# Interface edits in a nanobody designed against a fungal enoyl-CoA hydratase

The starting design is a 125-residue nanobody that lays all three of its CDR loops against a patch of helices and loops on a fungal enoyl-CoA hydratase. The structures and binding effects described here, however plausible, are computed rather than measured. Residues are numbered sequentially along each chain, not by an antibody scheme.

Target, possibly one domain of the enzyme: MSVPKLETVVITLFKNGVAEIAFNRPKRYNALSPQSYKDWLHALKWAADTNDVKVAVLTGRGKLYTSGQELVLPDPDKKEMQRRRDTTRAVVSAMIQFPKILIGAVNGPSIGFGTTTLALCDVVYAVPEATFTTPFMKLESWVLRKRMRCL

Starting design: EVQLVESGGGLVEAGGSLRLSCVASGLTFSLNSMAWFRQVPGQEREFVSHIKLYSGNTYYADSVKGRFTISRDNAKNAMYLQMNELKPDDTAVYYCAARDFFGRDVTNPELYQFWGQGTQVTVSS

Structure prediction before any mutation:
């Protein structure tokens, strides 16, 4: 049984069947780049269908859980924008339909899309220092339109 | 959208081998699993084999276990079916299929969203 080796996410499979999926860009405050979404999706799909995985845990390496969507330099072209939307939608879909217990383990600040997607987890644990921020002015219509199923 | 293109079919004598290929294009990162089905004219599509793209778990119909091997190359967005010890009963059009959701029922063709056009395999006796 091999655990995927991903660029921006590190996976650890424990003997008890817990798969830890950790954002692993601590020098960038675990900002979610286009590659981060692809790696996150890969990890979720791997955890969903791997027999030895009984429970999946989302967390972050370093000081933050995640700083949210990474700010990009020049705006991408229309085709790349669509690809990024499709990837983001795929992550949300994989979390909604995840066939096992999905736990959020918030190890520090959680910002933006990282915070809103915690609502798709079955259970969320947080360290006492954790904070939860949505930059409401930037994401107002996004957050207000989403129906949260947990809590 | 996802497009699937099969290749590798042909005529082969009983006991021979063929390797089928299926190349996926389009929104391929959304796919979770792929499968091979086969069909004889006038009959329903029959499950042959299935692979989970990210776990690597494989599933086979009893009629092909030990003779057929499914595999994938995620870098090439490709799936393969190595068919050994071919029998006349293996003669069919072979279809590549794919889906973007999870599920344990791998044998029902109605649970697959994307299909190729098929490749003919003919096994002579």
């Amino acid at each position: 049984m091999s655990v995927p080796k991903l660029e921006t996410v590190v996976i650890t499979l424990f003997k008890n069947g817990v798969a830890e999926i950790a954002f692993n860009r601590p020098k960038r405050y675990n900002a979610l780049s286009p590659q981060s979404y692809k790696d996150w999706l890969h990890a979720l799909k791997w955890a969903a269908d791997t027999n030895d995985v009984k429970v999946a845990v989302l967390t972050g390496r370093g000081k933050l859980y995640t700083s949210g969507q990474e700010l990009v330099l020049p705006d991408p072209d229309k085709k790349e924008m669509q690809r990024r939307r499709d990837t983001t939608r795929a992550v949300v879909s994989a979390m909604i339909q995840f066939p096992k217990i999905l736990i959020g383990a918030v190890n520090g600040p959680s910002i933006g899309f990282g915070t809103t997607t915690l609502a798709l987890c079955d259970v969320v644990y947080a360290v006492p220092e954790a904070t939860f921020t949505t930059p409401f002015m930037k994401l107002e219509s996004w957050v207000l339109r989403k129906r949260m199923r947990c809590l | 959208e996802v497009q699937l293109v099969e290749s590798g079919g042909g005529l082969v004598e009983a006991g021979g081998s063929l390797r089928l290929s299926c190349v996926a294009s389009g929104l391929t990162f959304s796919l979770n699993s792929m499968a091979w089905f086969r069909q004889v004219p006038g009959q329903e599509r029959e499950f042959v084999s299935h692979i989970k793209l990210y776990s690597g778990n494989t599933y086979y119909a009893d009629s092909v276990k030990g003779r057929f091997t499914i595999s994938r190359d995620n870098a090439k967005n490709a799936m393969y079916l190595q068919m050994n010890e071919l029998k006349p009963d293996d003669t069919a059009v072979y279809y590549c299929a794919a889906r973007d959701f999870f599920g344990r029922d791998v044998t029902n063709p109605e649970l697959y969203q994307f299909w190729g056009q098929g490749t003919q395999v003919t096994v002579s006796s």

In CDR1, the backbones of Phe29, Ser30 and Leu31 hydrogen-bond to target Lys45, and Asn32 to target Asp49. CDR2 gathers Lys52, Ser55 and Asn57 around the same aspartate, while Tyr54 lies against target His42, Lys45 and Trp46. From CDR3, Phe102 rests among target Lys45, Ala48, Ala94, Gln97 and Pro99. Each mutant is made from and compared with the best sequence so far, called the working design.

## Around target Ala48 and Asp49

The F102K mutant is predicted to bind far worse. Binder Phe102 covers a largely nonpolar surface and makes a backbone hydrogen bond to target Gln97, whereas the lysine mutant cannot be placed reliably. A flexible, charged side chain is probably a poor match for the target's alanines and proline.

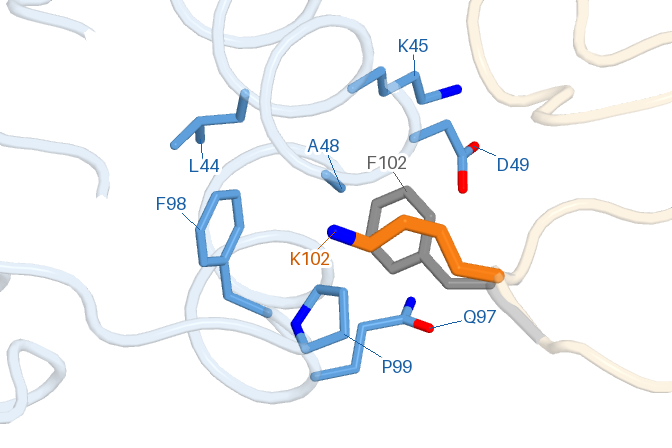
F102K laid onto the earlier pose, with the old side chain gray, the new one orange, and target residues including Ala48, Gln97 and Pro99 blue. Here and below, any dashes link polar atoms that lie close in one sampled model; some don't hold up in repeat predictions, and the text doesn't count them.

With N32G, modelled binding is much weaker. The edit deletes the binder amide that hydrogen-bonds to target Asp49, and no dependable complex emerges. Glycine may both leave a gap and make CDR1 too mobile.

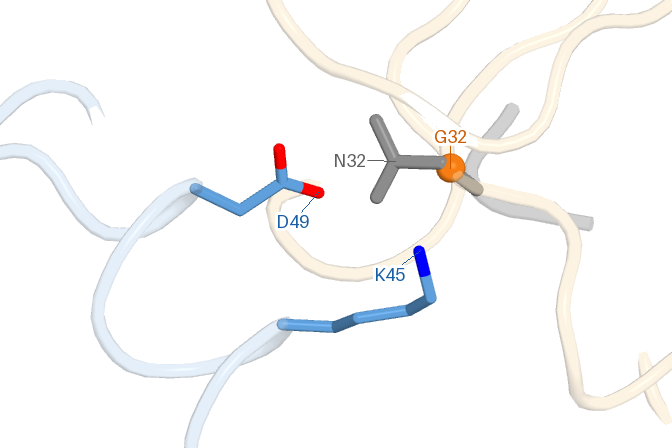
N32G beside target Lys45 and Asp49.

For F102H, the predicted outcome is a loss of affinity. Histidine keeps contact with target Pro99 and gains a hydrogen bond to Asp49, but gives up Lys45, Ala48, Ala94 and Gln97. Binder Phe29 and Leu31 also lose their backbone bonds to target Lys45. The smaller, more polar ring seems to find a polar partner at the expense of broad packing.

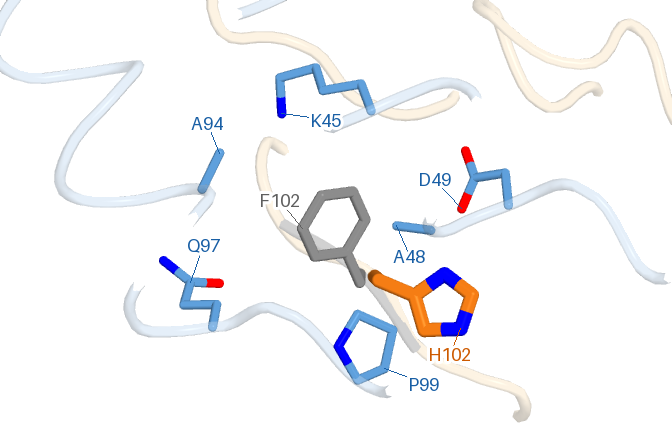
F102H among target Ala48, Asp49, Ala94 and Pro99.

Introduced together, L31I and K52G loosen predicted binding. Binder position 31 loses its backbone bond to target Lys45, and position 52 its packing against target Asp49. Binder Ser55 gains a hydrogen bond to that aspartate, but Phe102 loses its bond to target Gln97. Both edited sites give up a contact, so either could be responsible.

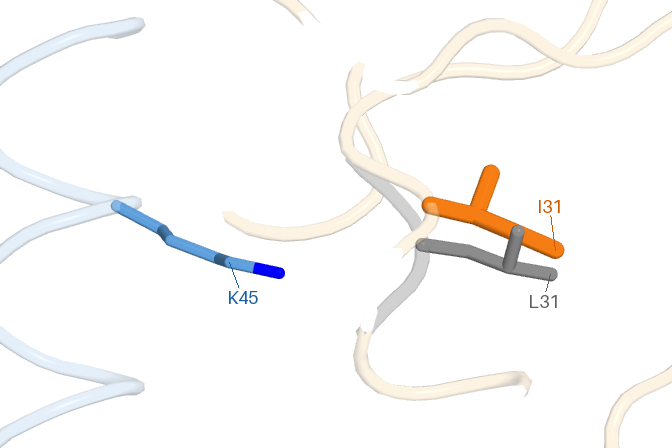
L31I beside target Lys45.

The combination of S30E, Y54H and F102Y counts as a large setback for predicted binding. All three original residues touch target Lys45, Ser30 through its backbone and the aromatics by packing, and the mutant has no well-defined placement. Making both rings more polar may spoil their fit, although the edits cannot be judged separately.

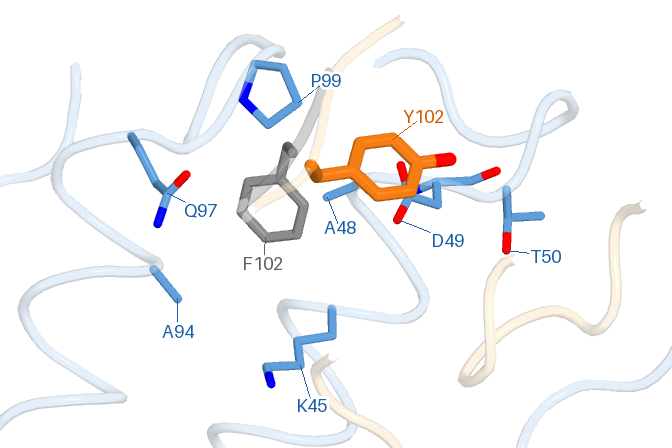
F102Y laid onto the earlier pose, near target Ala48, Ala94, Gln97 and Pro99.

For the S55G mutant, the computed interface is far weaker. Binder Ser55 hydrogen-bonds to the backbone of target Asp49 and fits against Asp49 and Thr50; with glycine, the nanobody's position becomes uncertain. The small serine plausibly supplies a close fit while restraining the CDR2 turn.

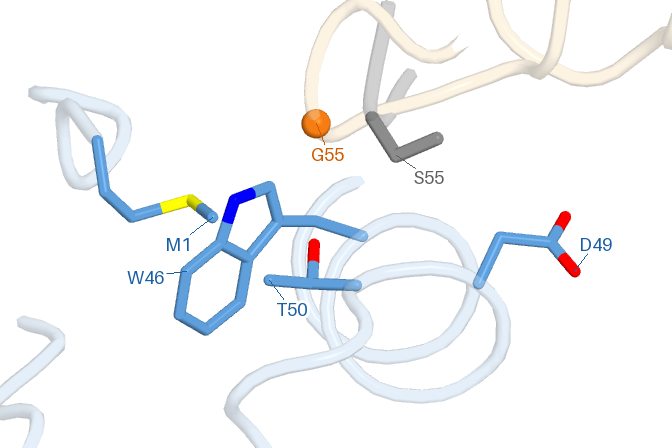
S55G laid onto the earlier pose, beside target Trp46, Asp49 and Thr50.

## CDR1 and CDR3 along the target helices

Pairing L31R with D100G gives much poorer predicted binding. Beforehand, the backbone of binder Leu31 bonds to target Lys45, and Asp100 only grazes target Gln97; afterwards, no arrangement is convincing. Repulsion between arginine and the target lysine is one possible cause, and a more flexible CDR3 is another.

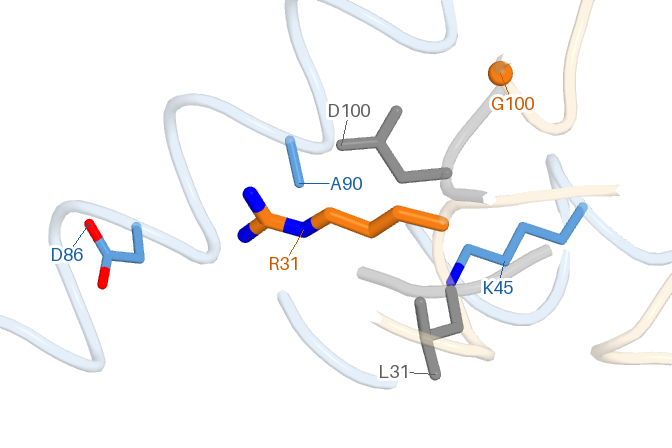
L31R and D100G with target Lys45, Asp86 and Ala90.

The prediction for N32A is a large loss of affinity. Alanine cannot make asparagine's side-chain hydrogen bond to target Asp49, and the complex is left unresolved. Since alanine fares like glycine, added flexibility is unlikely to be the whole explanation, and binder position 32 probably needs a longer, polar side chain.

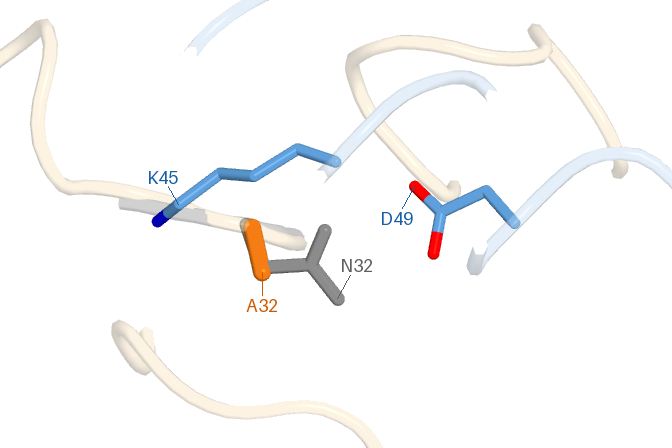
N32A beside target Lys45 and Asp49.

Built into the working design, D100Y greatly loosens modelled binding. Binder Asp100 has only marginal contact with target Gln97, so the contacts do not explain why the mutant lacks a reliable pose. A bulky ring might disturb the shape of CDR3. The working design is still the starting sequence.

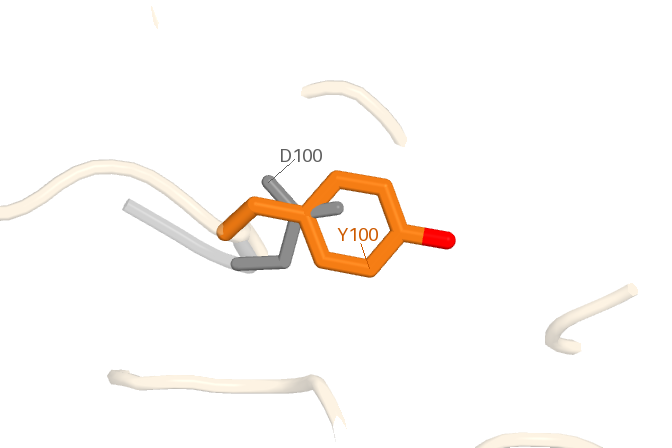
D100Y, with no target residue close enough to be drawn.

F29L comes out ahead in predicted binding. Leucine keeps the backbone bond to target Lys45 and the packing against Thr87, but no longer leans on Asp86, and binder Ser30 loses its backbone bond to that lysine. These losses do not explain the gain, though a smaller aliphatic group may sit more easily against the helices. F29L is carried forward.

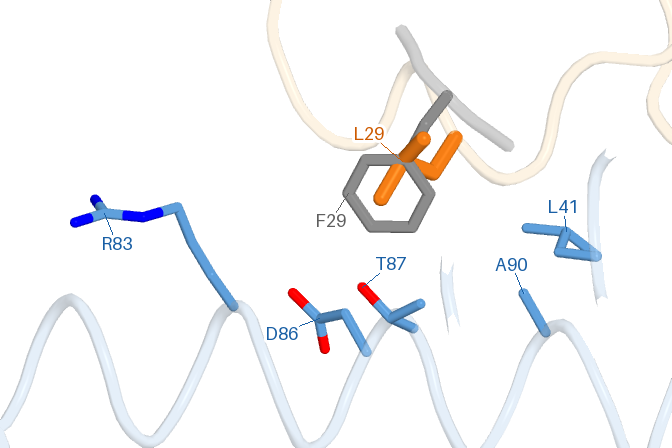
F29L among target Leu41, Asp86, Thr87 and Ala90.

The mutant combining L29F, Y54W and F102I is expected to bind far worse. It reverses the preceding gain, enlarges a CDR2 ring and removes the aromatic that covers target Ala48, Ala94 and Pro99. No trustworthy pose remains. Branched isoleucine may be a poor substitute for a flat ring, but its share of the loss is unknown.

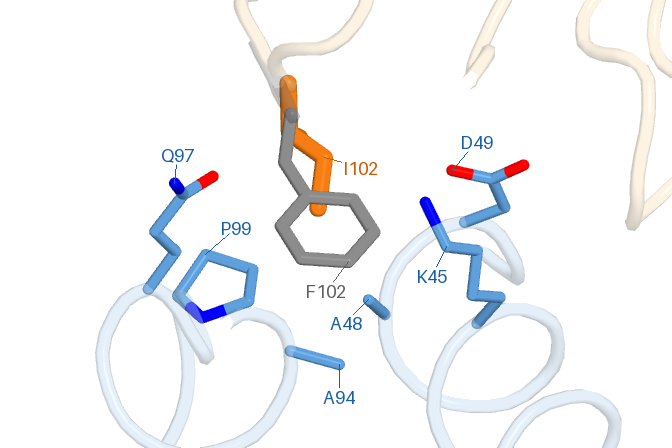
F102I among target Ala48, Ala94, Gln97 and Pro99.

With S30D, N32D and D100N together, predicted binding improves. Binder Ser30 scarcely reaches target Lys45, whereas Asp30 forms a salt bridge and a backbone hydrogen bond with it and packs against target Ala90. Binder Asn32, by now only lightly engaged, becomes an aspartate of similar shape, close to the like charge of target Asp49. Asn100 lacks the backbone bond to target Gln97 that Asp100 makes in the working design.

Elsewhere, binder Leu29 and Leu31 lose their backbone bonds to target Lys45, and Leu29 meets target Lys38. The salt bridge may outweigh the costs, although no mutant isolates it. All three edits enter the working design.

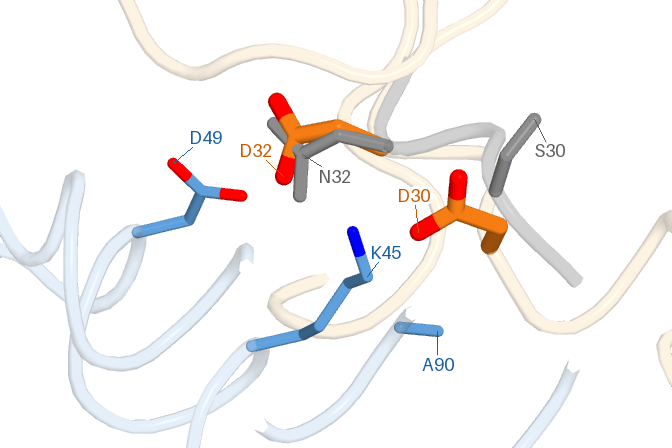
N32D and S30D with target Lys45, Asp49 and Ala90.

For L29Q with F102K, the computed result is a large drop in affinity. Binder Leu29 packs against target Lys38, and Phe102 against the nonpolar patch, now including target Phe98. With both made polar, the nanobody finds no clear seat. The result agrees with that of F102K alone and says little about glutamine.

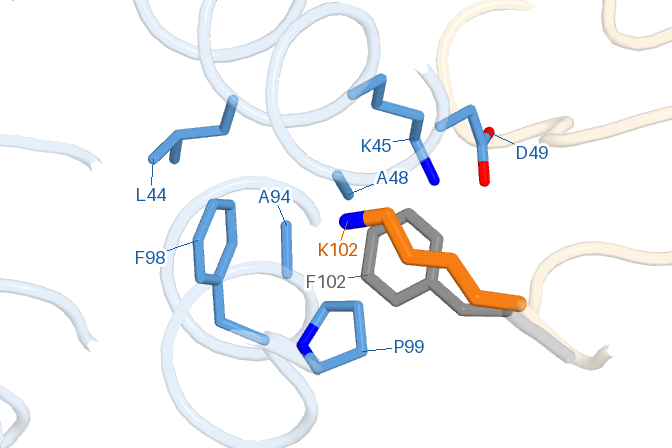
F102K laid onto the earlier pose, near target Ala48, Ala94, Phe98 and Pro99.

Added to the working design, L29I and F101R tighten predicted binding. Binder Ile29 exchanges target Lys38 for Leu41 and Asp86, and the backbones of binder residues 29 and 31 again bond to target Lys45. Binder Asp30 leaves target Lys45 and Ala90 for a salt bridge with Arg89. Arg101, like the phenylalanine it replaces, only brushes target Gln97. The contacts suggest a reseating of CDR1, but cannot apportion the gain. Both edits are kept.

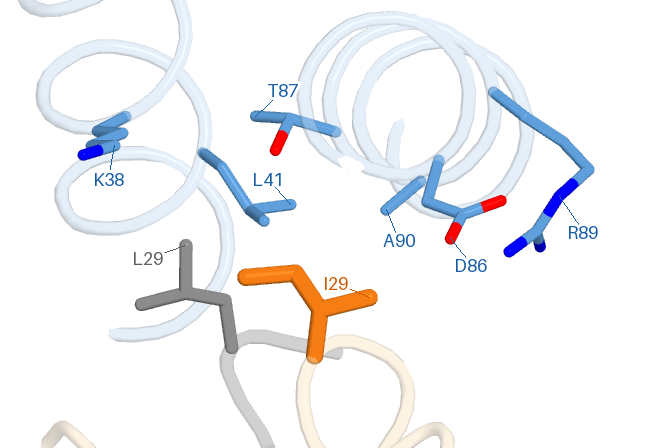
L29I among target Lys38, Leu41, Asp86 and Arg89.

## The rim from target Asp49 to Asn51

The set S55F, Y59H and F102G is strongly unfavorable for predicted binding. It puts a large ring where binder Ser55 fits against target Asp49, alters a faint contact with target Asn51, and strips away the Phe102 side chain. The resulting pose is indeterminate. Crowding in CDR2 and lost packing in CDR3 are both plausible causes.

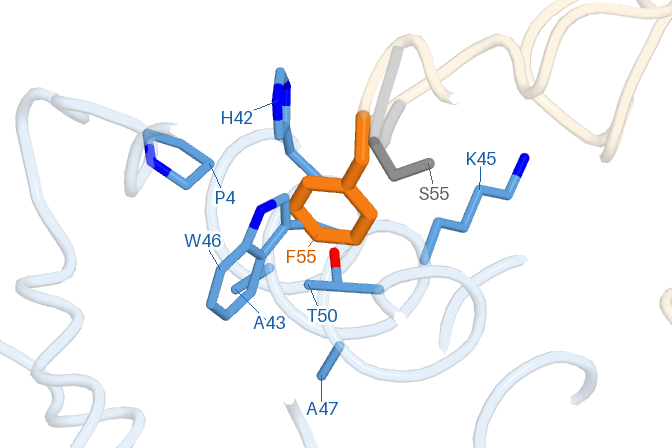
S55F laid onto the earlier pose, near target His42, Trp46 and Thr50.

The mutant carrying K52F and N57S is predicted to bind better. Binder Phe52 packs against target Asp49 as lysine does, while Ser57 gives up asparagine's hydrogen bond to that residue's backbone. The contacts offer no clear reason for the gain, though a rigid ring may provide a better packing surface than a flexible chain. Both edits are carried forward.

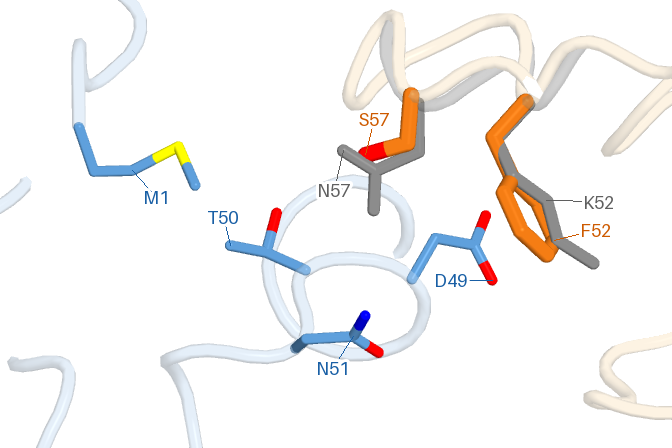
K52F and N57S beside target Asp49, Thr50 and Asn51.

With L27E and D32T, modelled binding is far weaker. Binder Leu27 lightly touches target Asp86 and Arg89, whereas Glu27 holds no consistent contact. Thr32 removes the like charge beside target Asp49 but hardly engages it, and binder Ile29 gains packing against target Ala90. These modest changes do not account for so large a loss, which may reflect an altered CDR1 conformation. Neither edit is kept.

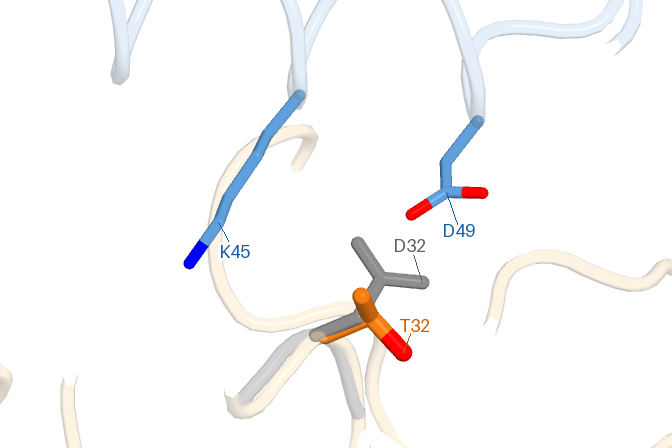
D32T beside target Lys45 and Asp49.

## The interface as a whole

The best design overall is the working design reached with K52F and N57S. Relative to the start, it carries F29I, S30D, N32D, K52F, N57S, D100N and F101R. It is predicted to bind far better, with a confidently modelled interface.

Final design: EVQLVESGGGLVEAGGSLRLSCVASGLTIDLDSMAWFRQVPGQEREFVSHIFLYSGSTYYADSVKGRFTISRDNAKNAMYLQMNELKPDDTAVYYCAARNRFGRDVTNPELYQFWGQGTQVTVSS

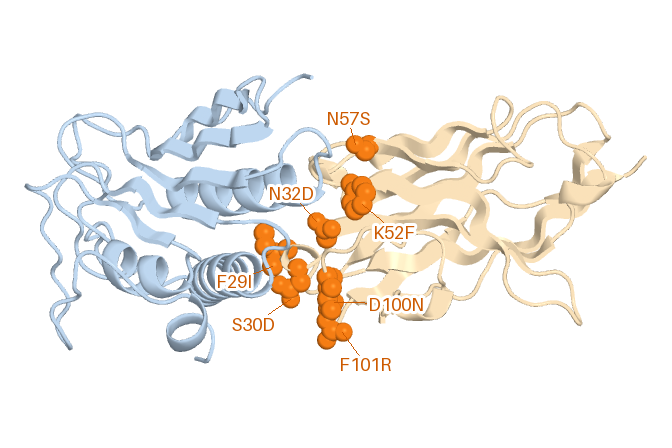
The final complex, with the target pale blue, the binder pale orange and side chains that differ from the start shown as orange spheres.

The predictions favor phenylalanine at binder position 102, spanning target Lys45, Ala48, Ala94, Gln97, Phe98 and Pro99; every mutant that replaces it fares worse. In CDR1, they favor an aliphatic residue at 29 against target Leu41, with the backbones of 29 and 31 bonded to target Lys45. Aspartate at 30, paired with target Arg89, also appears suitable, although it arrives with other edits.

Around target Asp49, the preferred binder residues are asparagine or aspartate at 32, serine at 55 and, on evidence from paired edits, a substantial side chain such as phenylalanine at 52. Binder Tyr54 covers target His42 and Lys45, and Tyr59 hydrogen-bonds to target Asn51. Like charges persist between binder Asp32 and target Asp49, and between binder Arg104 and target Lys100, so they appear tolerable without being shown to help.

The predictions most clearly disfavor lysine or histidine at binder position 102, glycine or alanine at 32, glycine at 55 and tyrosine at 100. The last case shows that even a residue with little target contact can be costly to change.